An arginine on a helix, with a long greasy stem and a charged tip, marked this site on 50S ribosomal protein L17 from Alphaproteobacteria. Beside it lay a hydrophobic patch and a threonine-rich strand. Every structure and binding verdict here came from prediction, and none from measurement.

The target: MKHGLKQRKLNRTSSHRLALLKNLSISLIKHETITTTTEKAKELRPFIEKLVTKAKSDNLSNRKYILSKLFNNKEACQKLFF

The starting antibody Fv: VH: QVQLVQSGAEVKKPGSSVKVSCKASGGSVSNSIISWVRQAPGQGLEWMGWIFLSFDDINYAQKFQGRVIITADESSNTAYMELNSLKSEDTAVYYCAKTDRITLSIRGKLTPERMDIWGQGTMVTVSS VL: DIVLTQTPLSLPVSLGDQASISCRSSQSLLDDYGDTYLHWYLQKPGQSPKLLIYKVSNRASGVPDRFSGSGSGTDFTLKISRVEAEDLGVYFCSQSFDGSTYTFGAGTKLELK

Here is the predicted structure of the unmutated complex.
């Protein structure tokens, strides 16, 4: 009867990876490129692509979404819309 | 710790095909860029193409476009290179190589940087 | 395609010599973001190539500090301060600038006089 424990362990790993992805995304937006491992790039590319797609339309909902994904980093958010 | 082990040497006739395998141990072929590079006897290195299975991204050198098929199978942790319509000029050692580091641009472009780990090579001889 | 021209093609040395190998690119390998995609590999006799230097000047893990890389734009140099027996073999420069292609120089054979 360990079904729920197995899922929780996977979620903890995902939480640490999400924080890494947010920081990598801020660096990528700031410098427009990033050098990383292939495993991190596998996770980072879809994460940043979603943000770039949202940034195609400048409205409050999209700004709020992007800010929440980037630790409320206003500089990175503004650069992404530019 | 990561090793790439390739299939054994092959002797082929002109006009036939060869499929070389590259099995990864200690890592995942689907989460890596696997390149194929060949070396004719006494010659330099010639890049053929690469695959990044996780991104469904495959690139071939123009010289081999239409003759080479690069694939990967996650369940067997193995990449493959198939070269068709073999000629005597295709006699070479064929290497697979794994890239550990990649540059990602804001526009989503992946630029592999260097080939960190190489397989032992597979000699393919094309003779009548 | 980007052409890499290595000189010399053969470099005879004595153990303990300094050695210098040149690689010239037909176009700049500096991207719009400030990265330069020039790498060096060593192929020892009977072995697969191994990475020595990546992005001009960075030594790969386990590569001794007698190896150094330098250059910019189109002109690059690999130097060995004191050649040892395990350094003998063929040195290749390589570029990954476009990301959709790699090319290699023709190689420089470092061999005993």
């Amino acid at each position: 009867m360990k079904h729920g424990l197995k899922q929780r362990k996977l979620n903890r790993t995902s939480s640490h990876r999400l924080a890494l992805l947010k920081n990598l995304s801020i660096s990528l937006i700031k410098h427009e490129t990033i050098t990383t491992t292939t495993e991190k790039a596998k996770e980072l590319r879809p994460f940043i692509e979603k943000l770039v797609t949202k940034a195609k339309s400048d409205n409050l909902s999209n700004r709020k979404y992007i800010l929440s994904k980037l630790f409320n980093n206003k500089e990175a958010c503004q650069k992404l819309f530019f | 710790q990561v090793q790439l082990v390739q299939s054994g040497a092959e002797v082929k006739k002109p006009g036939s095909s060869v499929k070389v395998s590259c099995k990864a141990s200690g890592g995942s072929v689907s989460n890596s860029i696997i390149s194929w590079v060949r070396q004719a006897p006494g010659q330099g290195l010639e890049w053929m193409g690469w695959i990044f299975l996780s991104f469904d991204d495959i690139n071939y050198a123009q010289k081999f476009q239409g003759r080479v098929i690069i694939t990967a199978d996650e369940s067997s942790n193995t990449a493959y290179m198939e070269l068709n319509s073999l000629k005597s000029e295709d006699t070479a050692v064929y290497y697979c190589a794994k890239t550990d580091r990649i540059t990602l641009s804001i526009r989503g472009k992946l630029t592999p940087e260097r080939m960190d780990i190489w397989g032992q090579g597979t000699m393919v001889t094309v003779s009548s | 395609d980007i052409v890499l021209t290595q000189t010399p093609l053969s470099l005879p040395v004595s153990l303990g010599d300094q050695a210098s190998i040149s690689c010239r690119s037909s176009q700049s390998l500096l991207d719009d973001y400030g990265d330069t995609y020039l790498h060096w590999y060593l192929q020892k006799p009977g072995q697969s190539p191994k990475l020595l230097i990546y992005k001009v000047s960075n030594r790969a893990s386990g590569v001794p500090d007698r190896f150094s890389g330098s250059g910019s734009g189109t002109d690059f140099t690999l130097k060995i301060s004191r050649v040892e027996a395990e350094d003998l073999g063929v040195y290749f420069c390589s570029q990954s600038f476009d990301g959709s292609t790699y090319t290699f120089g023709a190689g420089t054979k470092l061999e005993l006089k």

H: and L: mark heavy- and light-chain residues, target residues have no prefix, and numbering runs sequentially along each chain.

At the start, CDR-H3 ran along the strand, making backbone hydrogen bonds to Glu32, Ile34, Thr36 and Thr38. CDR-H1 and CDR-H2 met the helix bearing Lys42 and that arginine, Arg45, while the light chain reached Glu32, Thr33 and Thr35. Each mutant was compared with the template, the best design so far.

The first mutant had methionine in place of H:Ser54 and valine in place of H:Ser105. Predicted binding was about unchanged. Methionine lay against Lys42 as serine had, and valine only grazed Glu32 and Thr33, so the greasier side chains found little new to do.

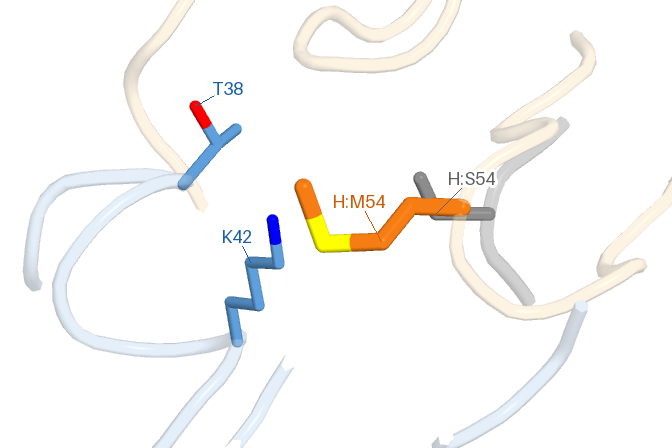
Methionine in place of H:Ser54 near Thr38 and Lys42, with the old side chain gray, the new one orange and target residues blue. The close-ups each come from a single predicted structure, whose polar contacts are dashed; the discussion ignores those that don't recur across predictions.

Leucine in place of H:Asp100, with phenylalanine in place of H:Leu110, left the modelled complex about as stable. Position 100 bonded to Thr38 through its backbone, which leucine could do equally well. The phenylalanine settled against Ala41 and Arg45 without evident net benefit.

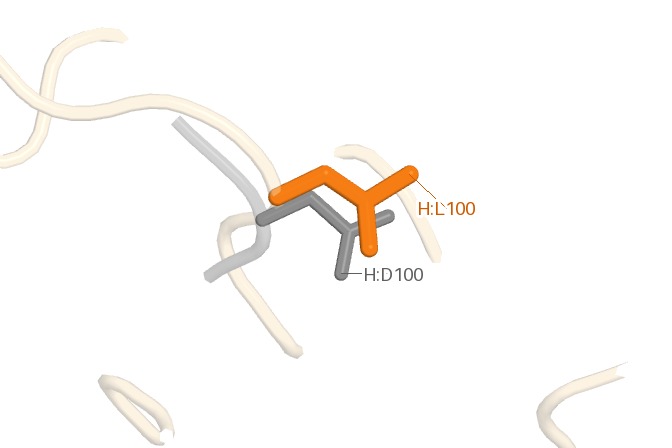
Leucine in place of H:Asp100, with no target residue close enough to be drawn.

Leucine in place of H:Ser105 was predicted to impair binding. Serine had only brushed Leu28, Glu32 and Thr33, yet the mutant could not be placed reliably on the target. Those faint contacts did not explain the loss.

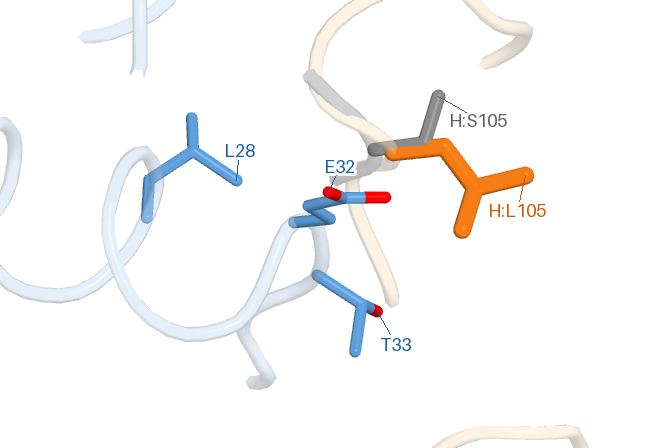
Leucine in place of H:Ser105, with Leu28, Glu32 and Thr33.

Next came alanine in place of H:Ser105 and arginine in place of H:Ile106. By the model, this mutant was less likely to bind, and its position was uncertain. The isoleucine had nestled among Leu28, Ile29, Ile48 and Val52, a poor setting for a charge, although the pair could not assign blame.

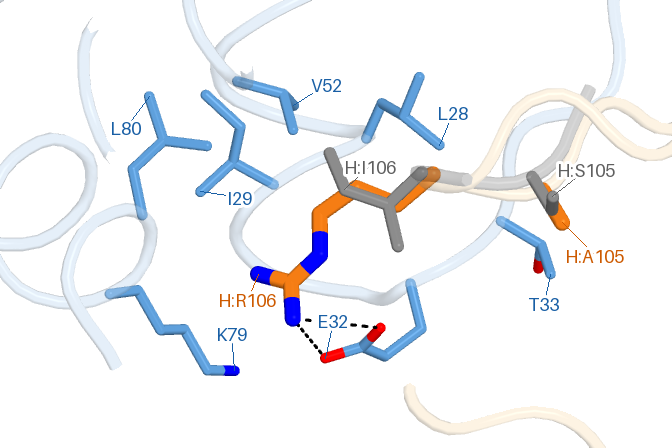
Arginine in place of H:Ile106 and alanine in place of H:Ser105, near Leu28, Ile29, Glu32, Thr33 and Val52.

Isoleucine in place of H:Leu104, in CDR-H3, made little difference to predicted binding. The backbone bond to Ile34 survived, while packing shifted from Leu28, Leu44 and Arg45 onto Ile34 itself, and H:Gly108 lost its bond to Arg45. Either aliphatic shape seemed to serve.

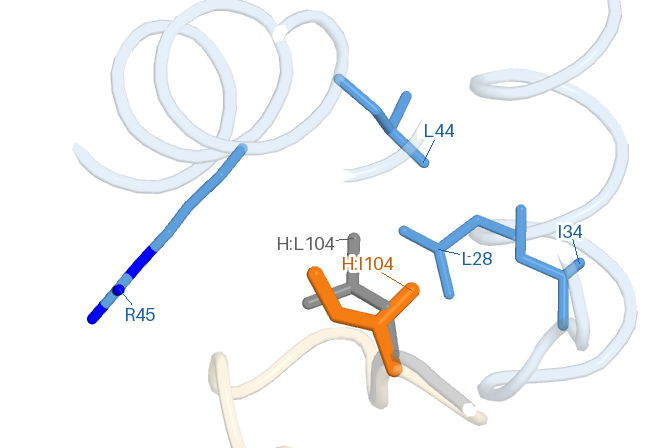
Isoleucine in place of H:Leu104, with Leu28, Ile34, Leu44 and Arg45.

Arginine in place of H:Ile106, on its own, was predicted to destabilize the complex severely. No dependable arrangement emerged, so this substitution sufficed to do harm. Most likely, the hydrophobic patch that had held isoleucine could not compensate for stripping water from a charged group.

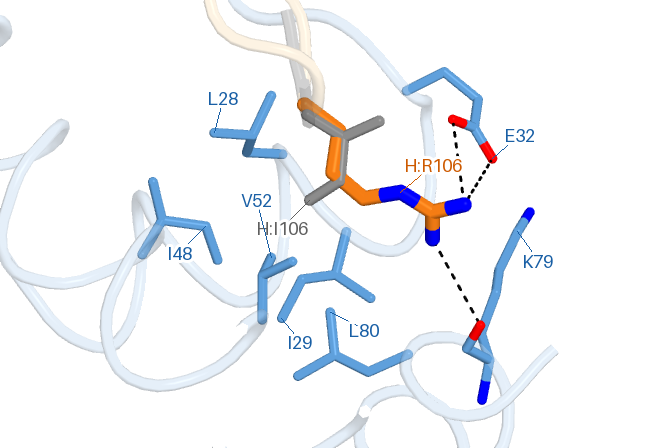
Arginine in place of H:Ile106, with Leu28, Ile29, Glu32, Ile48, Val52 and Leu80.

With arginine in place of H:Ile102 and isoleucine in place of H:Thr103, the antibody was far less likely to bind, by the model. The old isoleucine had rested on Ala41 and paired with the backbone of Thr36, and the threonine had hydrogen-bonded to Thr35. The mutant had no trustworthy fit. A bulky charge, a missing hydroxyl or both may have upset the strand pairing.

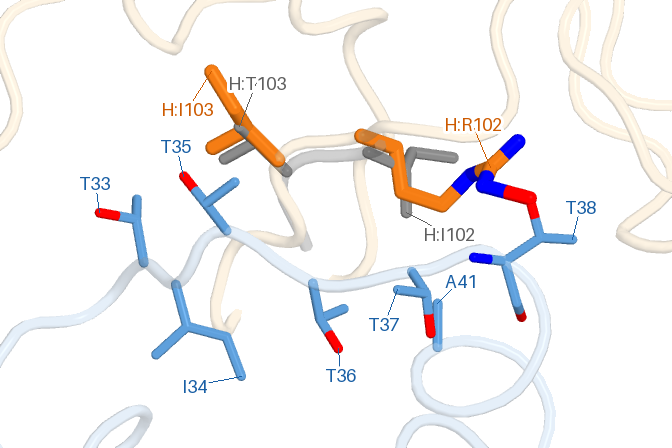
Arginine in place of H:Ile102 and isoleucine in place of H:Thr103, beside Thr33 through Thr38 and Ala41.

Asparagine in place of H:Arg101, together with valine in place of H:Ile102, was predicted to stabilize the complex, and both entered the template. Arginine had lain on Thr35 and Thr36 and bonded to the Thr35 backbone, whereas asparagine hardly reached the strand. Valine kept the backbone bond to Thr36 and packed against Thr38 instead of Ala41. Smaller side chains may have let the loop sit more comfortably, but neither was tested alone.

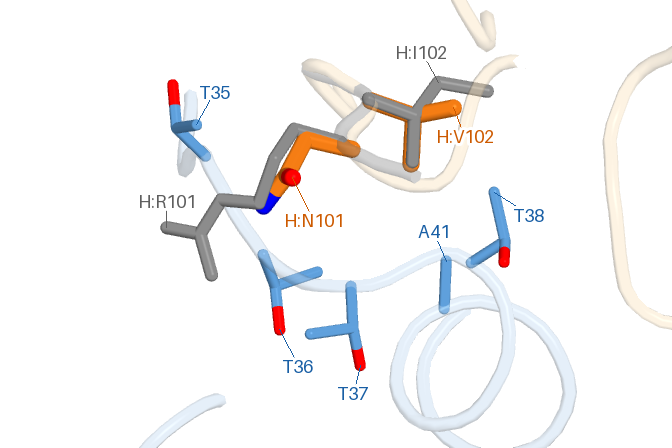
Valine in place of H:Ile102 and asparagine in place of H:Arg101, beside Thr35 through Thr38 and Ala41.

Tyrosine in place of H:Phe55, in CDR-H2, came with glutamine in place of H:Asp100. Together they were predicted to impair binding. Tyrosine still lay on Lys42 and Arg45, traded packing on Ala41 for hydrogen bonds to the backbone of Ala41 and Lys42, and glutamine kept the bond to Thr38. Perhaps the new bonds did not repay the cost of burying a hydroxyl, though glutamine could have contributed.

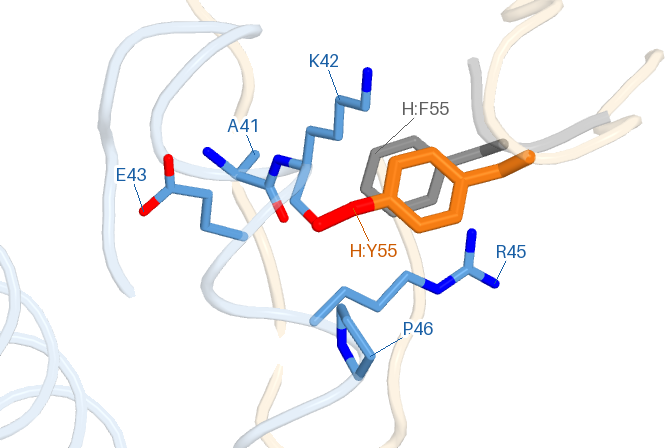
Tyrosine in place of H:Phe55, with Ala41, Lys42, Glu43, Arg45 and Pro46.

Threonine in place of H:Asn31, plus valine in place of L:Asp35, left the antibody about as likely to bind, by the model. In CDR-H1, threonine kept the backbone bond to Thr38 but lost the bond to Lys42. In CDR-L1, valine stayed at the fringe. Thr35 exchanged H:Thr103 for L:Lys55 as its hydrogen-bond partner.

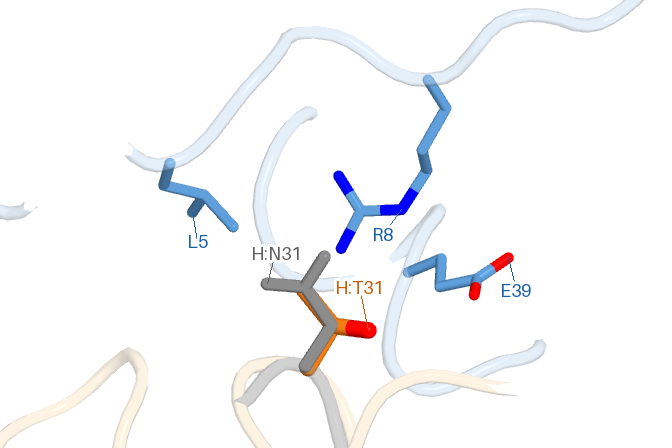
Threonine in place of H:Asn31, with the old binder laid onto the new pose, near Leu5, Arg8 and Glu39.

Predicted stability also held roughly level with tyrosine in place of H:Asn31 and lysine in place of H:Ser105. The ring replaced the Lys42 hydrogen bond with packing on Glu39 and Lys42. Lysine skimmed the same residues as serine, so size alone seemed a poor explanation for leucine's earlier effect there.

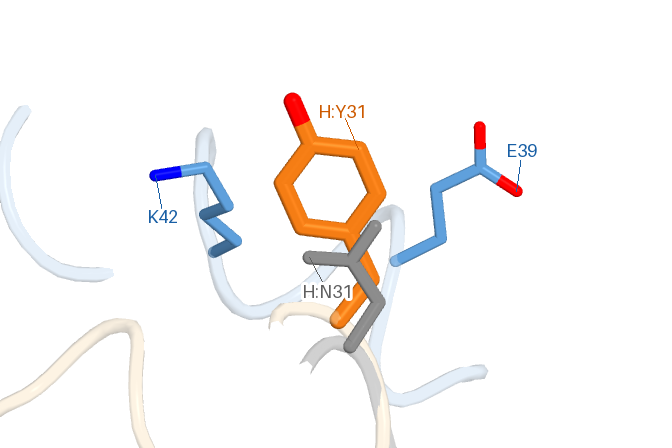
Tyrosine in place of H:Asn31, with Glu39 and Lys42.

Asparagine in place of L:Asp35 was predicted to improve binding and was carried into the template. Both residues had only glancing contact with the strand. L:Lys55 gained a hydrogen bond to Thr35, while H:Asp57 lost a salt bridge to Arg45, but both shifts had also accompanied the valine here, without benefit. An uncharged yet polar side chain may have suited this edge; the contacts left the reason open.

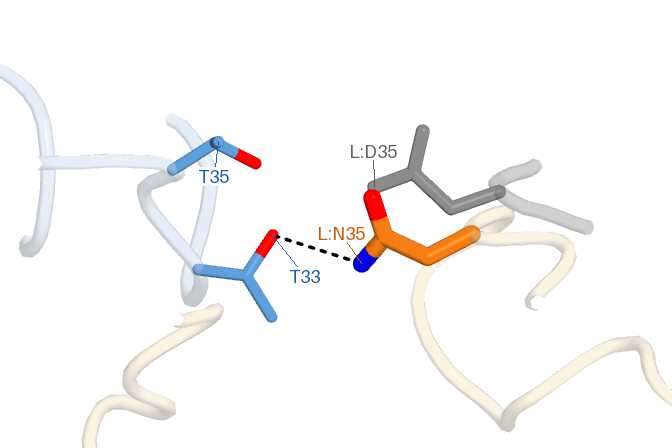
Asparagine in place of L:Asp35, with the old binder laid onto the new pose, near Thr33 and Thr35.

Valine in place of H:Ser105, combined with glycine in place of L:Tyr33, was predicted to destabilize the complex. Valine now packed on Thr33, but glycine gave up the ring's hold on Glu32 and Thr33, and L:Lys55 let go of Thr35. Since this valine had been tolerated in another pair, suspicion fell on the missing CDR-L1 side chain.

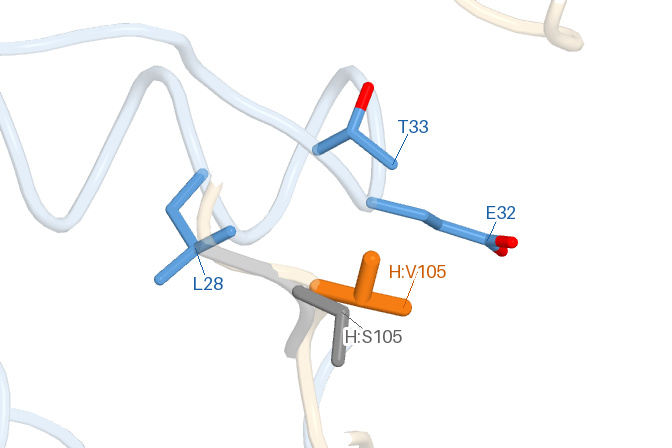
Valine in place of H:Ser105, with Leu28, Glu32 and Thr33.

Leucine in place of H:Phe55 and asparagine in place of L:Tyr33 made the antibody more likely to bind, by the model, and the template took both. Leucine kept the packing on Lys42 and Arg45 and added Pro46. Asparagine replaced the ring's contacts with hydrogen bonds to His31 and Thr33, plus packing on His31. The H:Asp57 salt bridge returned, while L:Lys55 lost its bond to Thr35. Either substitution could have driven the gain.

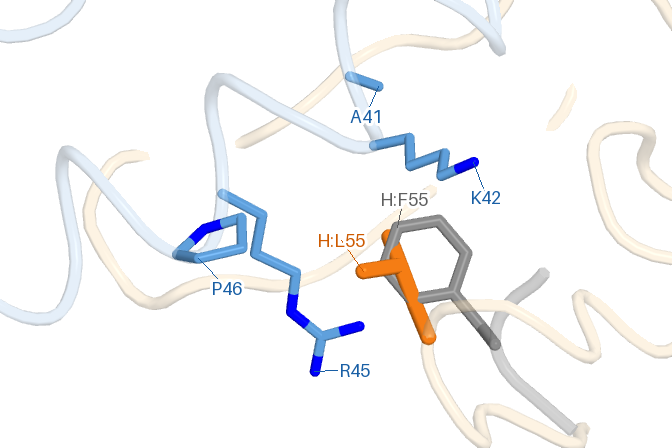
Leucine in place of H:Phe55, with Ala41, Lys42, Arg45 and Pro46.

Methionine in place of H:Asn31 had no clear effect on predicted binding. Like tyrosine, it lay against Glu39 and Lys42 without the side-chain hydrogen bond. The backbone bond to Thr38 persisted in every variant here, which may explain the tolerance.

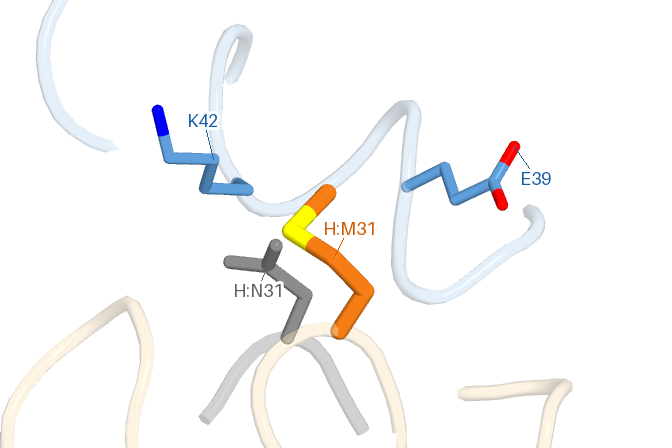
Methionine in place of H:Asn31, with Glu39 and Lys42.

Leucine in place of H:Ile106 left the modelled complex about equally stable. It matched isoleucine's packing on Ile29, Glu32, Ile48, Val52 and Leu80 and kept the backbone bond to Glu32. The patch apparently cared more about hydrophobicity than branching.

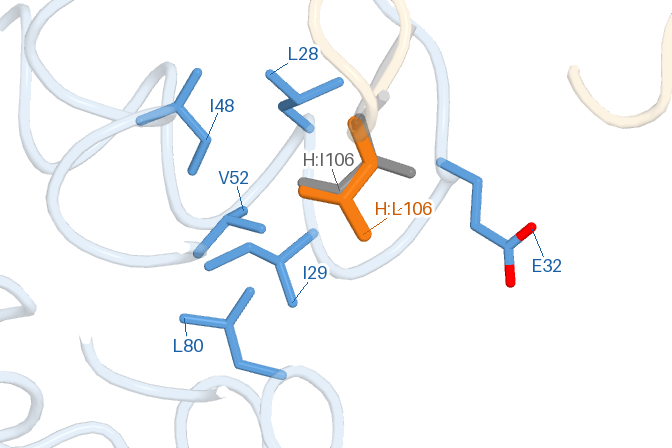
Leucine in place of H:Ile106, with Leu28, Ile29, Glu32, Ile48, Val52 and Leu80.

The best design overall carried H:Leu55, H:Asn101, H:Val102, L:Asn33 and L:Asn35. By the model, it was far more likely to bind than the starting antibody, and its interface was predicted with confidence.

Its sequence: VH: QVQLVQSGAEVKKPGSSVKVSCKASGGSVSNSIISWVRQAPGQGLEWMGWIFLSLDDINYAQKFQGRVIITADESSNTAYMELNSLKSEDTAVYYCAKTDNVTLSIRGKLTPERMDIWGQGTMVTVSS VL: DIVLTQTPLSLPVSLGDQASISCRSSQSLLDDNGNTYLHWYLQKPGQSPKLLIYKVSNRASGVPDRFSGSGSGTDFTLKISRVEAEDLGVYFCSQSFDGSTYTFGAGTKLELK

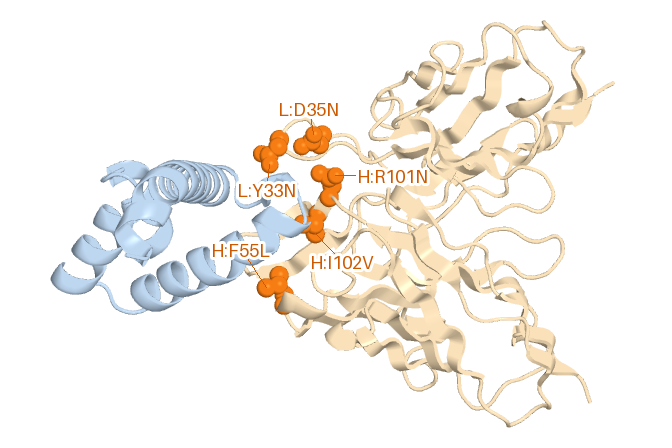
The whole final complex, with the target pale blue, the binder pale orange and the side chains that differ from the start as orange spheres.

So what did this target want? The predictions favored a CDR-H3 whose backbone paired with the strand through H:Asp100, H:Val102, H:Leu104 and H:Ile106, with H:Thr103 bonding to Thr35. They favored leucine or isoleucine at heavy-chain positions 104 and 106, and compact residues at 101 and 102 as a pair. The best model covered Lys42, Arg45 and Pro46 with aliphatic H:Leu55, met the charge of Arg45 with H:Asp57, and offered neutral amides from L:Asn33 and L:Asn35 near His31, Thr33 and Thr35. Heavy-chain position 31 accepted varied side chains.

The predictions argued most clearly against arginine in place of H:Ile106, and also against leucine in place of H:Ser105. On evidence from pairs alone, they discouraged H:Arg102 with H:Ile103, H:Tyr55 with H:Gln100, and L:Gly33 with H:Val105.